User: How can a small helical binder cover a protein surface where leucine, valine and phenylalanine lie among charged side chains? The target is a DNA-binding protein, possibly a single domain, and the binder has 80 residues.

Target: MEQTQQAVSNEQLFAKLCAVEALLKEQQLSEHSRELWGNQQIADYFKVSTEHARRWIVVDPRFPAPVDTLSRTGGNSKNLYVSGEVVQFALKYRKKKASL

Starting binder: SMFAIRPPLRRIIETQPPAQALRNIIAYAQRVLRRLQAYLAALEAAEGRMGEGDRPSKMSRTRRNIRLTREIIRRFEELQ

Structure prediction before any mutation:
């Protein structure tokens, strides 16, 4: 109705934008996030030391491979991981879940 | 060619009267959706081309962005 459209306010638009921004932020920290994580971020996620993550978590044969080294043509001086893939690994093979 | 929908939406709200901003947000998001759908179709058709190792992650990311864009459209359409 035209009266409804005339009632649209900046406050309503910003509320929707805030909801969208929250949704997008949730996606960045989710199994679909493309944020790059090193050992510190992985350790923080699993709530272990960085030494534990390096020795026991990232060496798991099911753990995702580091950032695509073939498409980066030899630039792999450090191991970085796509955070969404690490979360997917945890959901599928989670140490916390597997310890049940 | 990363998906970046938040800054254009914020700018529209900040610079336009509310009714006009709403129409323009929906139109913009619909254009973004069409571009993402075309890109996904191109990725699906590109089996065996250079960059094949990246294709699954690009498709996953594009499907996510399509879903998000549809959700954005739906949320703003609630105000119409």
């Amino acid at each position: 109705m035209e009266q409804t459209q005339q009632a649209v306010s900046n406050e309503q638009l910003f509320a929707k934008l805030c909801a969208v921004e929250a949704l997008l932020k949730e996606q960045q920290l989710s199994e679909h996030s493309r944020e790059l994580w090193g050992n510190q971020q992985i350790a923080d996620y699993f709530k272990v030391s960085t030494e534990h993550a390096r020795r026991w978590i990232v060496v798991d044969p099911r753990f995702p491979a580091p950032v695509d080294t073939l498409s980066r043509t030899g630039g792999n001086s450090k191991n970085l991981y796509v955070s969404g893939e690490v979360v997917q690994f945890a959901l599928k093979y989670r140490k916390k879940k597997a310890s049940l | 060619s990363m998906f970046a929908i938040r800054p254009p939406l914020r700018r529209i709200i900040e610079t336009q009267p509310p009714a006009q901003a709403l129409r323009n947000i929906i139109a913009y998001a619909q254009r973004v959706l069409r571009r993402l759908q075309a890109y996904l179709a191109a990725l699906e058709a590109a089996e065996g081309r250079m960059g094949e190792g990246d294709r699954p992650s690009k498709m996953s990311r594009t499907r996510r962005n399509i879903r998000l864009t549809r959700e954005i459209i739906r949320r703003f359409e609630e105000l119409q």

Expert: It has to bury nonpolar groups while leaving charges paired or in water. Every structure and binding change here is a computational prediction, not an observation. Each trial mutates the parent, meaning the best binder so far, and is compared with it.

User: Does p.Gly53Ser/p.Arg64Gln improve complementarity with the target?

Expert: No, predicted binding is about unchanged, so the parent stays. In binder helix 3, Gln64 hydrogen-bonds to target Gln27, which arginine only grazed, while position 53 makes no lasting contact either way.

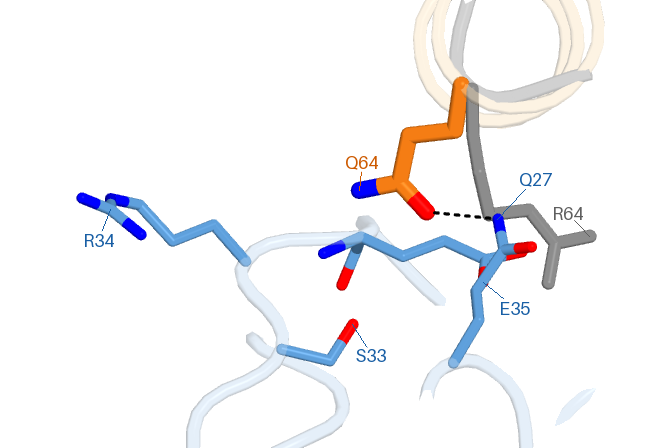
The p.Arg64Gln site, with the old side chain gray, the new one orange, and target Gln27, Ser33, Arg34 and Glu35 blue. The close-ups each come from a single predicted structure, whose polar contacts are dashed; some don't hold up in repeat predictions, and the text doesn't count them.

User: What happens to binding with p.Ile13Trp/p.Phe76Ser?

Expert: It is predicted to get much weaker, with no reliable pose. Binder Ile13, in helix 1, lay against target Leu13, Phe14 and Leu17, and binder Phe76, in helix 3, against target Leu13 and Lys16. Tryptophan may crowd this patch while serine leaves it uncovered.

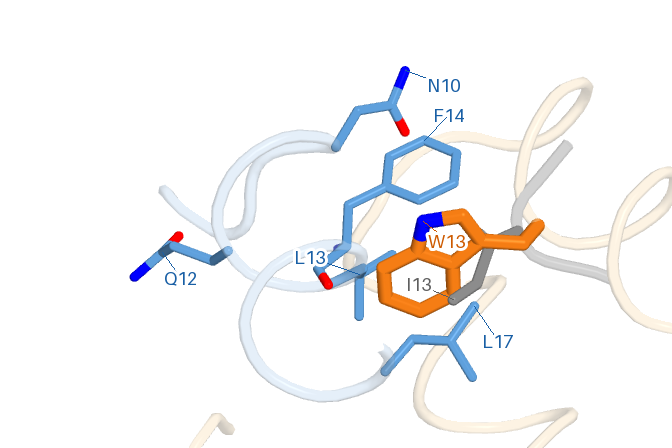
The p.Ile13Trp mutation on the parent's pose, near target Leu13, Phe14 and Leu17.

User: Is p.Arg6Leu/p.Pro56Leu bad news for binding?

Expert: No, good news: predicted binding rises, and this becomes the parent. In binder helix 1, Leu6 keeps arginine's contact with target Glu21 and adds target Leu24. Binder Met2 and Phe3 now meet target Leu24 and Lys25, respectively. Leucine plausibly extends the nonpolar face, although removing proline could also steady helix 3, where position 56 still lacks a consistent partner.

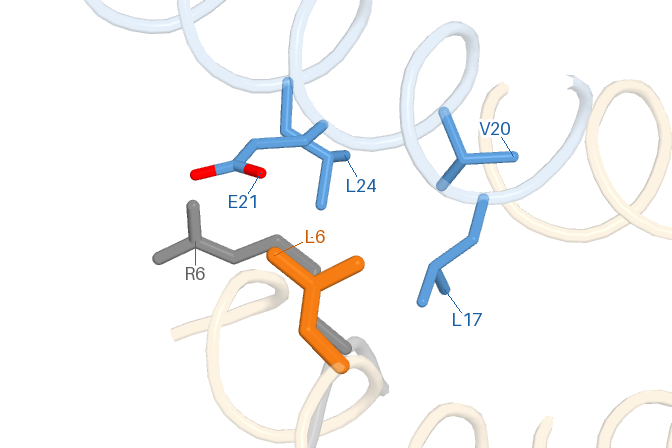
The p.Arg6Leu site beside target Leu17, Val20, Glu21 and Leu24.

User: Does p.Leu68Asn/p.Leu79His improve the fit?

Expert: No, modelled binding worsens greatly, and the pose differs. Binder position 68 keeps target Leu23 but loses Gln27, and position 79 keeps target Val8 but loses Gln12 and Lys16. These helix 3 leucines probably cover the target better than polar replacements can.

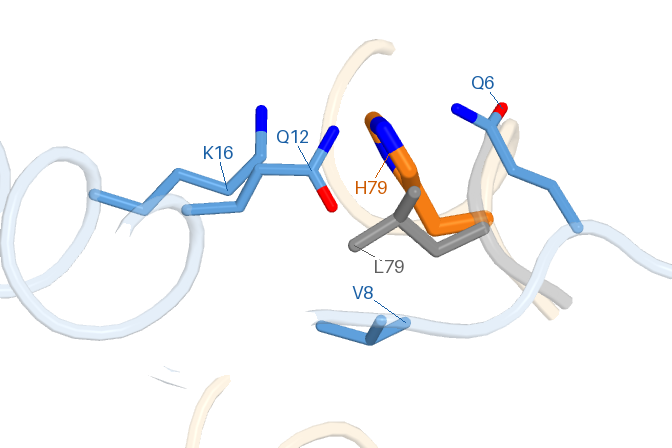
The p.Leu79His site with target Val8, Gln12 and Lys16.

User: What if we go with p.Ile13Met/p.Ile72Trp?

Expert: Expected binding falls sharply, and the binder cannot be placed with confidence. Its Ile13 covered target Leu13, Phe14 and Leu17, and its Ile72 met target Val20. Both replacements are hydrophobic, suggesting that shape matters too.

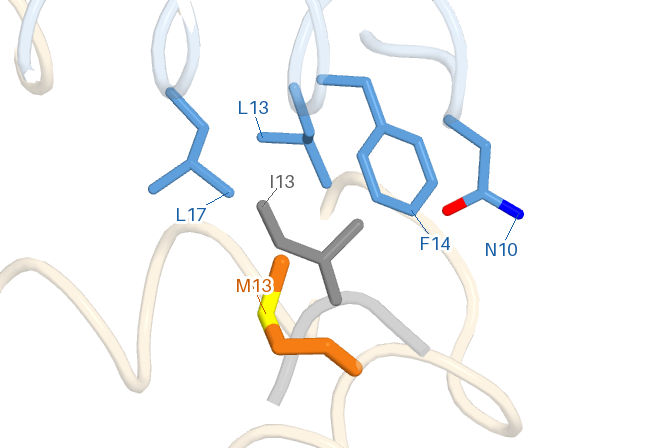
The p.Ile13Met mutation on the parent's pose, beside target Leu13, Phe14 and Leu17.

User: Frankly, does p.Phe3Met/p.Arg75Asn hurt?

Expert: No, the prediction is roughly neutral, and neither mutation is kept. Binder Met3 retains target Leu24 and Lys25 but not Gln28. Binder position 75 trades a backbone hydrogen bond with target Lys16 for packing against target Val20, and binder Met2 leaves target Leu24. The gains and losses may cancel.

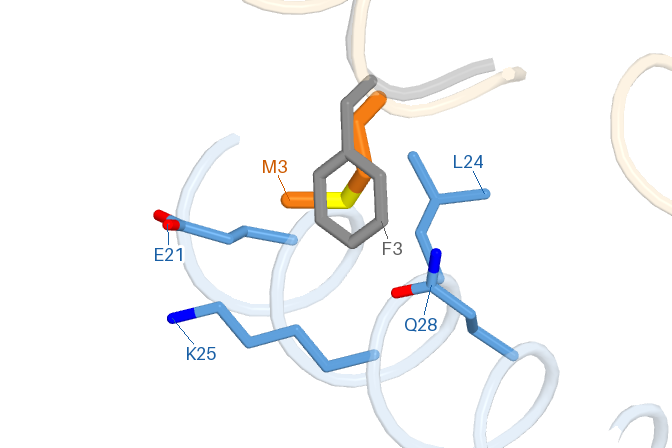
The p.Phe3Met site near target Leu24, Lys25 and Gln28.

User: Does p.Leu6Asn/p.Leu79Trp make the surfaces match better?

Expert: No, computed binding is far worse, without a dependable pose. Binder Leu6 touched target Glu21 and Leu24, and binder Leu79 touched target Val8, Gln12 and Lys16. Asparagine may be too polar for the first site, or tryptophan too large for the second.

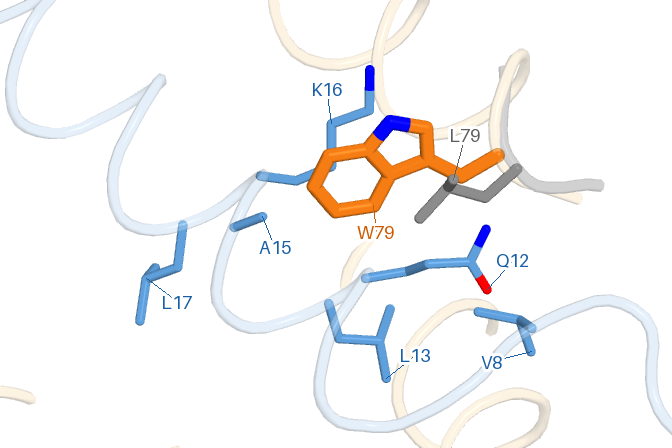
The p.Leu79Trp mutation on the parent's pose, with target Val8, Gln12 and Lys16.

User: What happens with p.Ala21Arg alone?

Expert: Predicted binding gets much weaker, and no clear pose emerges. Binder Ala21, in helix 2, only brushed target Leu13. There is probably little room for a long, charged side chain beside that nonpolar residue, though an effect on the binder's fold is also possible.

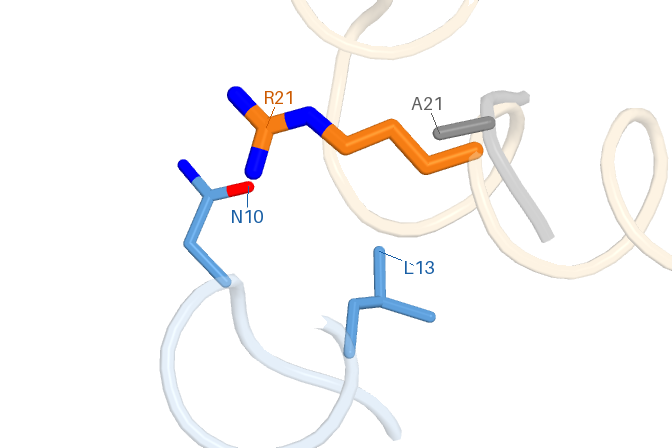
The p.Ala21Arg mutation on the parent's pose, near target Asn10 and Leu13.

User: Is p.Ser57Val bad for binding?

Expert: No, modelled binding rises, and the mutation joins the parent. Serine had no regular partner, whereas binder Val57 meets target Gln41, and its helix 3 neighbour Leu56 now reaches target Leu80. The added nonpolar surface seems to draw this stretch into the interface.

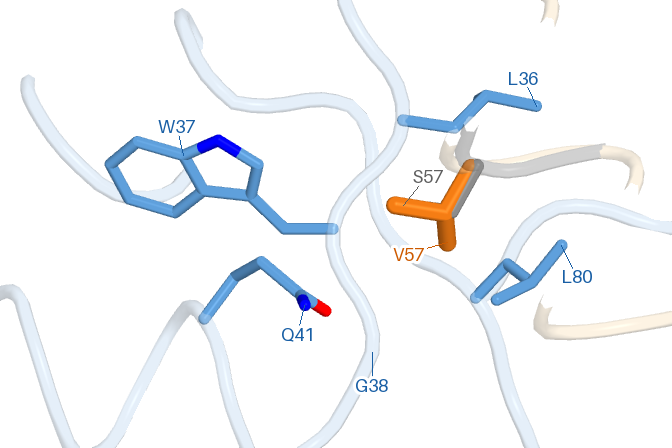
The p.Ser57Val site with target Leu36, Trp37, Gln41 and Leu80.

User: Does p.Ser60Met/p.Arg61Asn improve complementarity?

Expert: No, predicted binding worsens. Binder Ser60 hydrogen-bonded to the backbone of target Leu36, and binder Arg61 formed a salt bridge with target Glu35. Their replacements touch target Glu85 and Arg34 instead, which apparently does not repay the lost polar bonds.

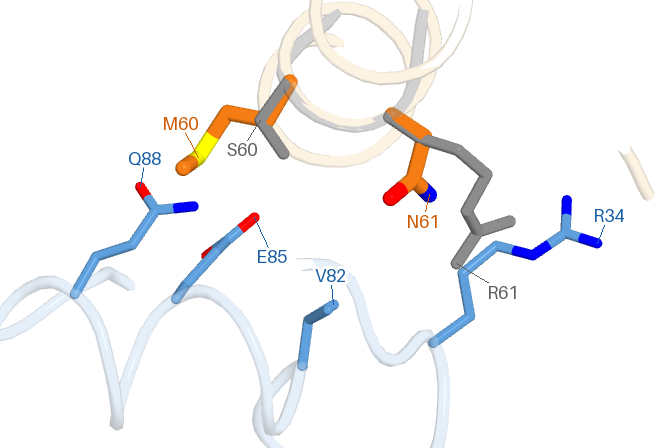
The p.Ser60Met/p.Arg61Asn sites near target Arg34 and Glu85.

User: What does p.Val57Leu/p.Arg61His do to binding?

Expert: It weakens in the prediction. Binder Leu57 exchanges target Gln41 for Leu36, Trp37 and Leu80, while binder His61 hydrogen-bonds to target Glu35 and the Leu36 backbone. Losing arginine's salt bridge may outweigh these gains, but the contacts do not settle it.

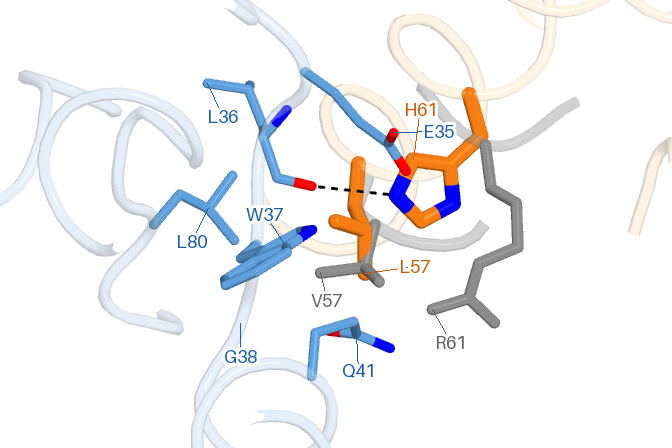
The p.Val57Leu/p.Arg61His sites with target Glu35, Leu36, Trp37 and Leu80.

User: Does binding suffer with p.Gly53Leu/p.Leu56Phe?

Expert: No, computed binding rises greatly, and both mutations enter the parent. The pose shifts. Binder Gly53 only skimmed target Leu70 and Leu80, but leucine here nestles against target Ile57, Asp60, Phe89 and Tyr93. Binder position 56 leaves those same two leucines for target Val48, Trp56 and Ile57. Binder Glu52 and Asp54 gain target Trp56 and Tyr93, respectively, while binder Val57 loses target Gln41. The larger hydrophobic pair probably suits this aromatic patch, though neither mutation is tested alone.

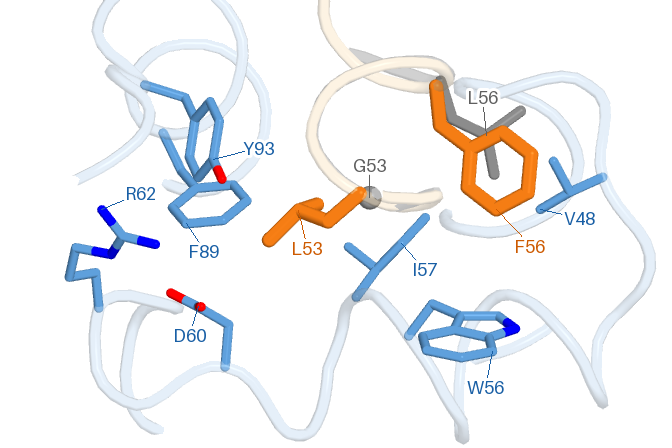
The p.Gly53Leu/p.Leu56Phe sites among target Val48, Trp56, Ile57, Phe89 and Tyr93.

User: Does p.Leu22Lys/p.Glu71Tyr improve the interface?

Expert: No, expected binding is far worse. In helix 2, binder Leu22 rested on target Val8 and Leu13, which lysine hardly reaches. Binder Tyr71 engages target Leu23 more than glutamate did, but binder Arg75 now sits near target Lys16. Lost packing and charge repulsion may both contribute.

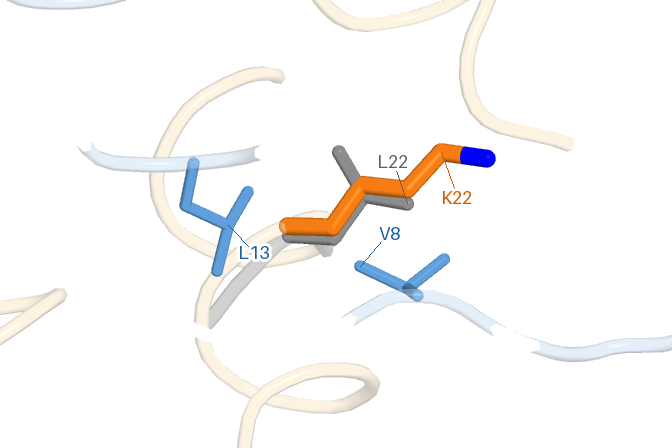
The p.Leu22Lys site beside target Val8 and Leu13.

User: What happens if we choose p.Leu53Thr/p.Asp54Ile?

Expert: Modelled binding gets much weaker, and the pose moves. Binder Thr53 leaves the aromatic patch for target Val67, while position 54 swaps target Tyr93 and Lys95 for Leu36, Val67 and Thr69. Threonine may be too short and polar to anchor the helix as leucine did.

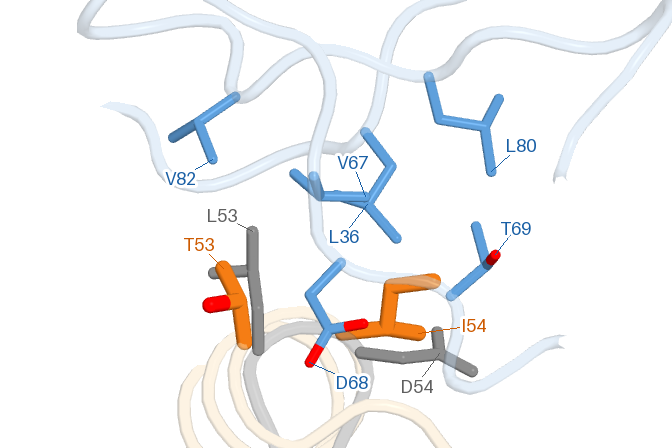
The p.Leu53Thr/p.Asp54Ile sites near target Leu36, Val67 and Thr69.

User: Is p.Ile13Val/p.Ile72His bad news?

Expert: Yes, predicted binding suffers badly, and the pose is uncertain. Valine shortens the side chain that covered target Leu13, Phe14 and Leu17, and histidine puts a polar ring where isoleucine met target Val20. Either could loosen the hydrophobic packing.

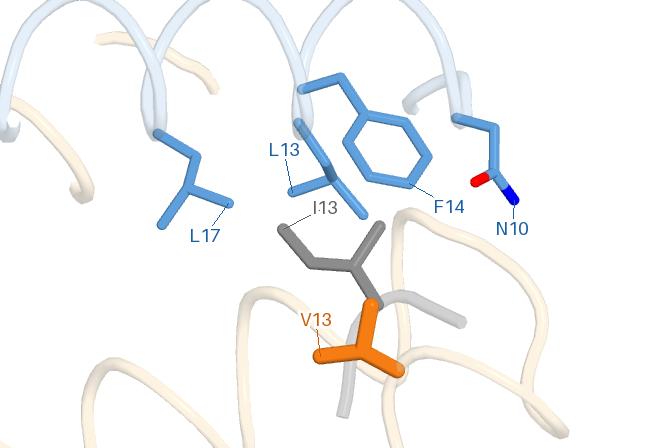
The p.Ile13Val mutation on the parent's pose, with target Leu13, Phe14 and Leu17.

User: Does p.Leu22His give a better fit?

Expert: No, computed binding worsens greatly. Histidine still touches target Val8 and Leu13, but binder Pro18, Glu52 and Leu53 lose target Val8, Trp56 and Ile57, respectively. Like lysine, it probably matches this nonpolar spot poorly, although local contacts do not explain the distant losses.

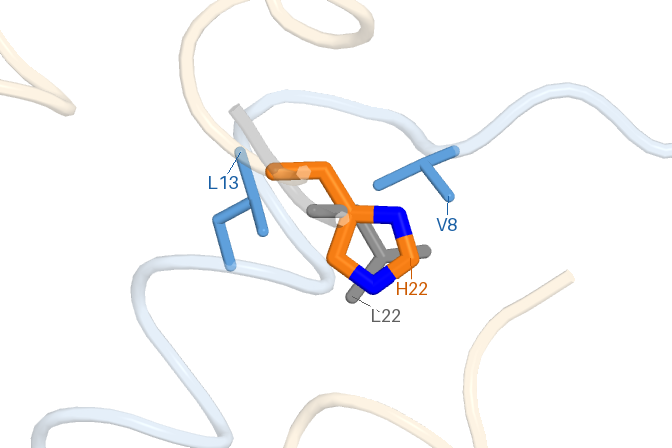
The p.Leu22His site with target Val8 and Leu13.

User: What happens to binding with p.Met2Ile/p.Leu53Lys?

Expert: It is predicted to get much weaker, with a shifted pose. Binder Ile2 keeps methionine's contact with target Leu24, but binder Lys53 holds none of leucine's partners, and its neighbours Glu52 and Asp54 lose target Trp56 and Tyr93. The cost of burying a charge is a plausible cause, though the mutations are not separated.

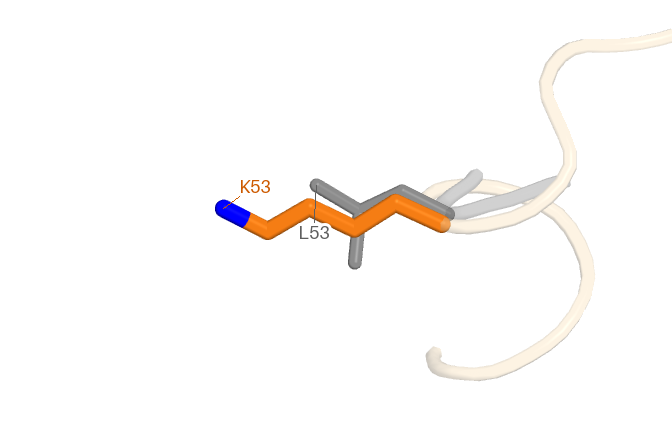
A close-up of the binder's p.Leu53Lys site.

User: Which design is best overall?

Expert: The one carrying p.Arg6Leu/p.Gly53Leu/p.Pro56Phe/p.Ser57Val relative to the start. Its predicted binding is far better than the start's, and its interface is modelled with confidence.

Best binder: SMFAILPPLRRIIETQPPAQALRNIIAYAQRVLRRLQAYLAALEAAEGRMGELDRFVKMSRTRRNIRLTREIIRRFEELQ

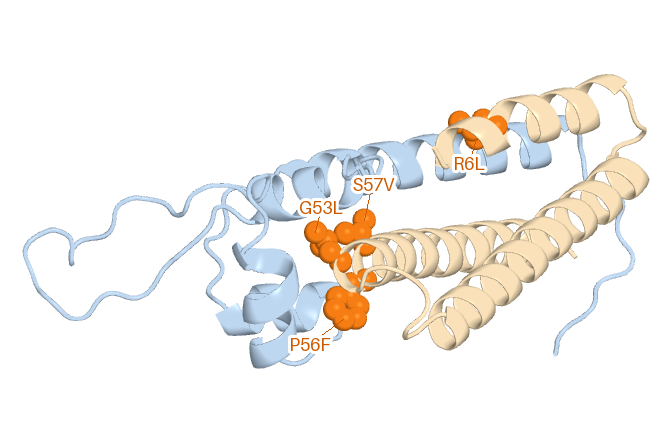
The whole complex, with the target pale blue, the binder pale orange, and side chains that differ from the start as orange spheres.

User: What does this target want from a binder?

Expert: The predictions favor covering two hydrophobic areas. The strip from target Val8 to Leu24 takes binder Leu6, Ile13, Leu22, Leu68, Ile72, Phe76 and Leu79, mostly medium-sized aliphatic residues. The patch around target Trp56, Ile57, Phe89 and Tyr93 takes binder Leu53, Phe56 and Val57.

Polar partners complete the modelled interface: binder Arg64 and Glu78 form salt bridges with target Glu31 and Lys16, respectively, and binder Arg61 now hydrogen-bonds to the target backbone at Ala90 and Tyr93.

The predictions also favor keeping binder position 21 small and position 22 aliphatic. Less directly, since these mutations come in pairs, they argue against polar residues at the other hydrophobic anchors, tryptophan at binder positions 13, 72 or 79, and replacing binder Ile13 or Arg61.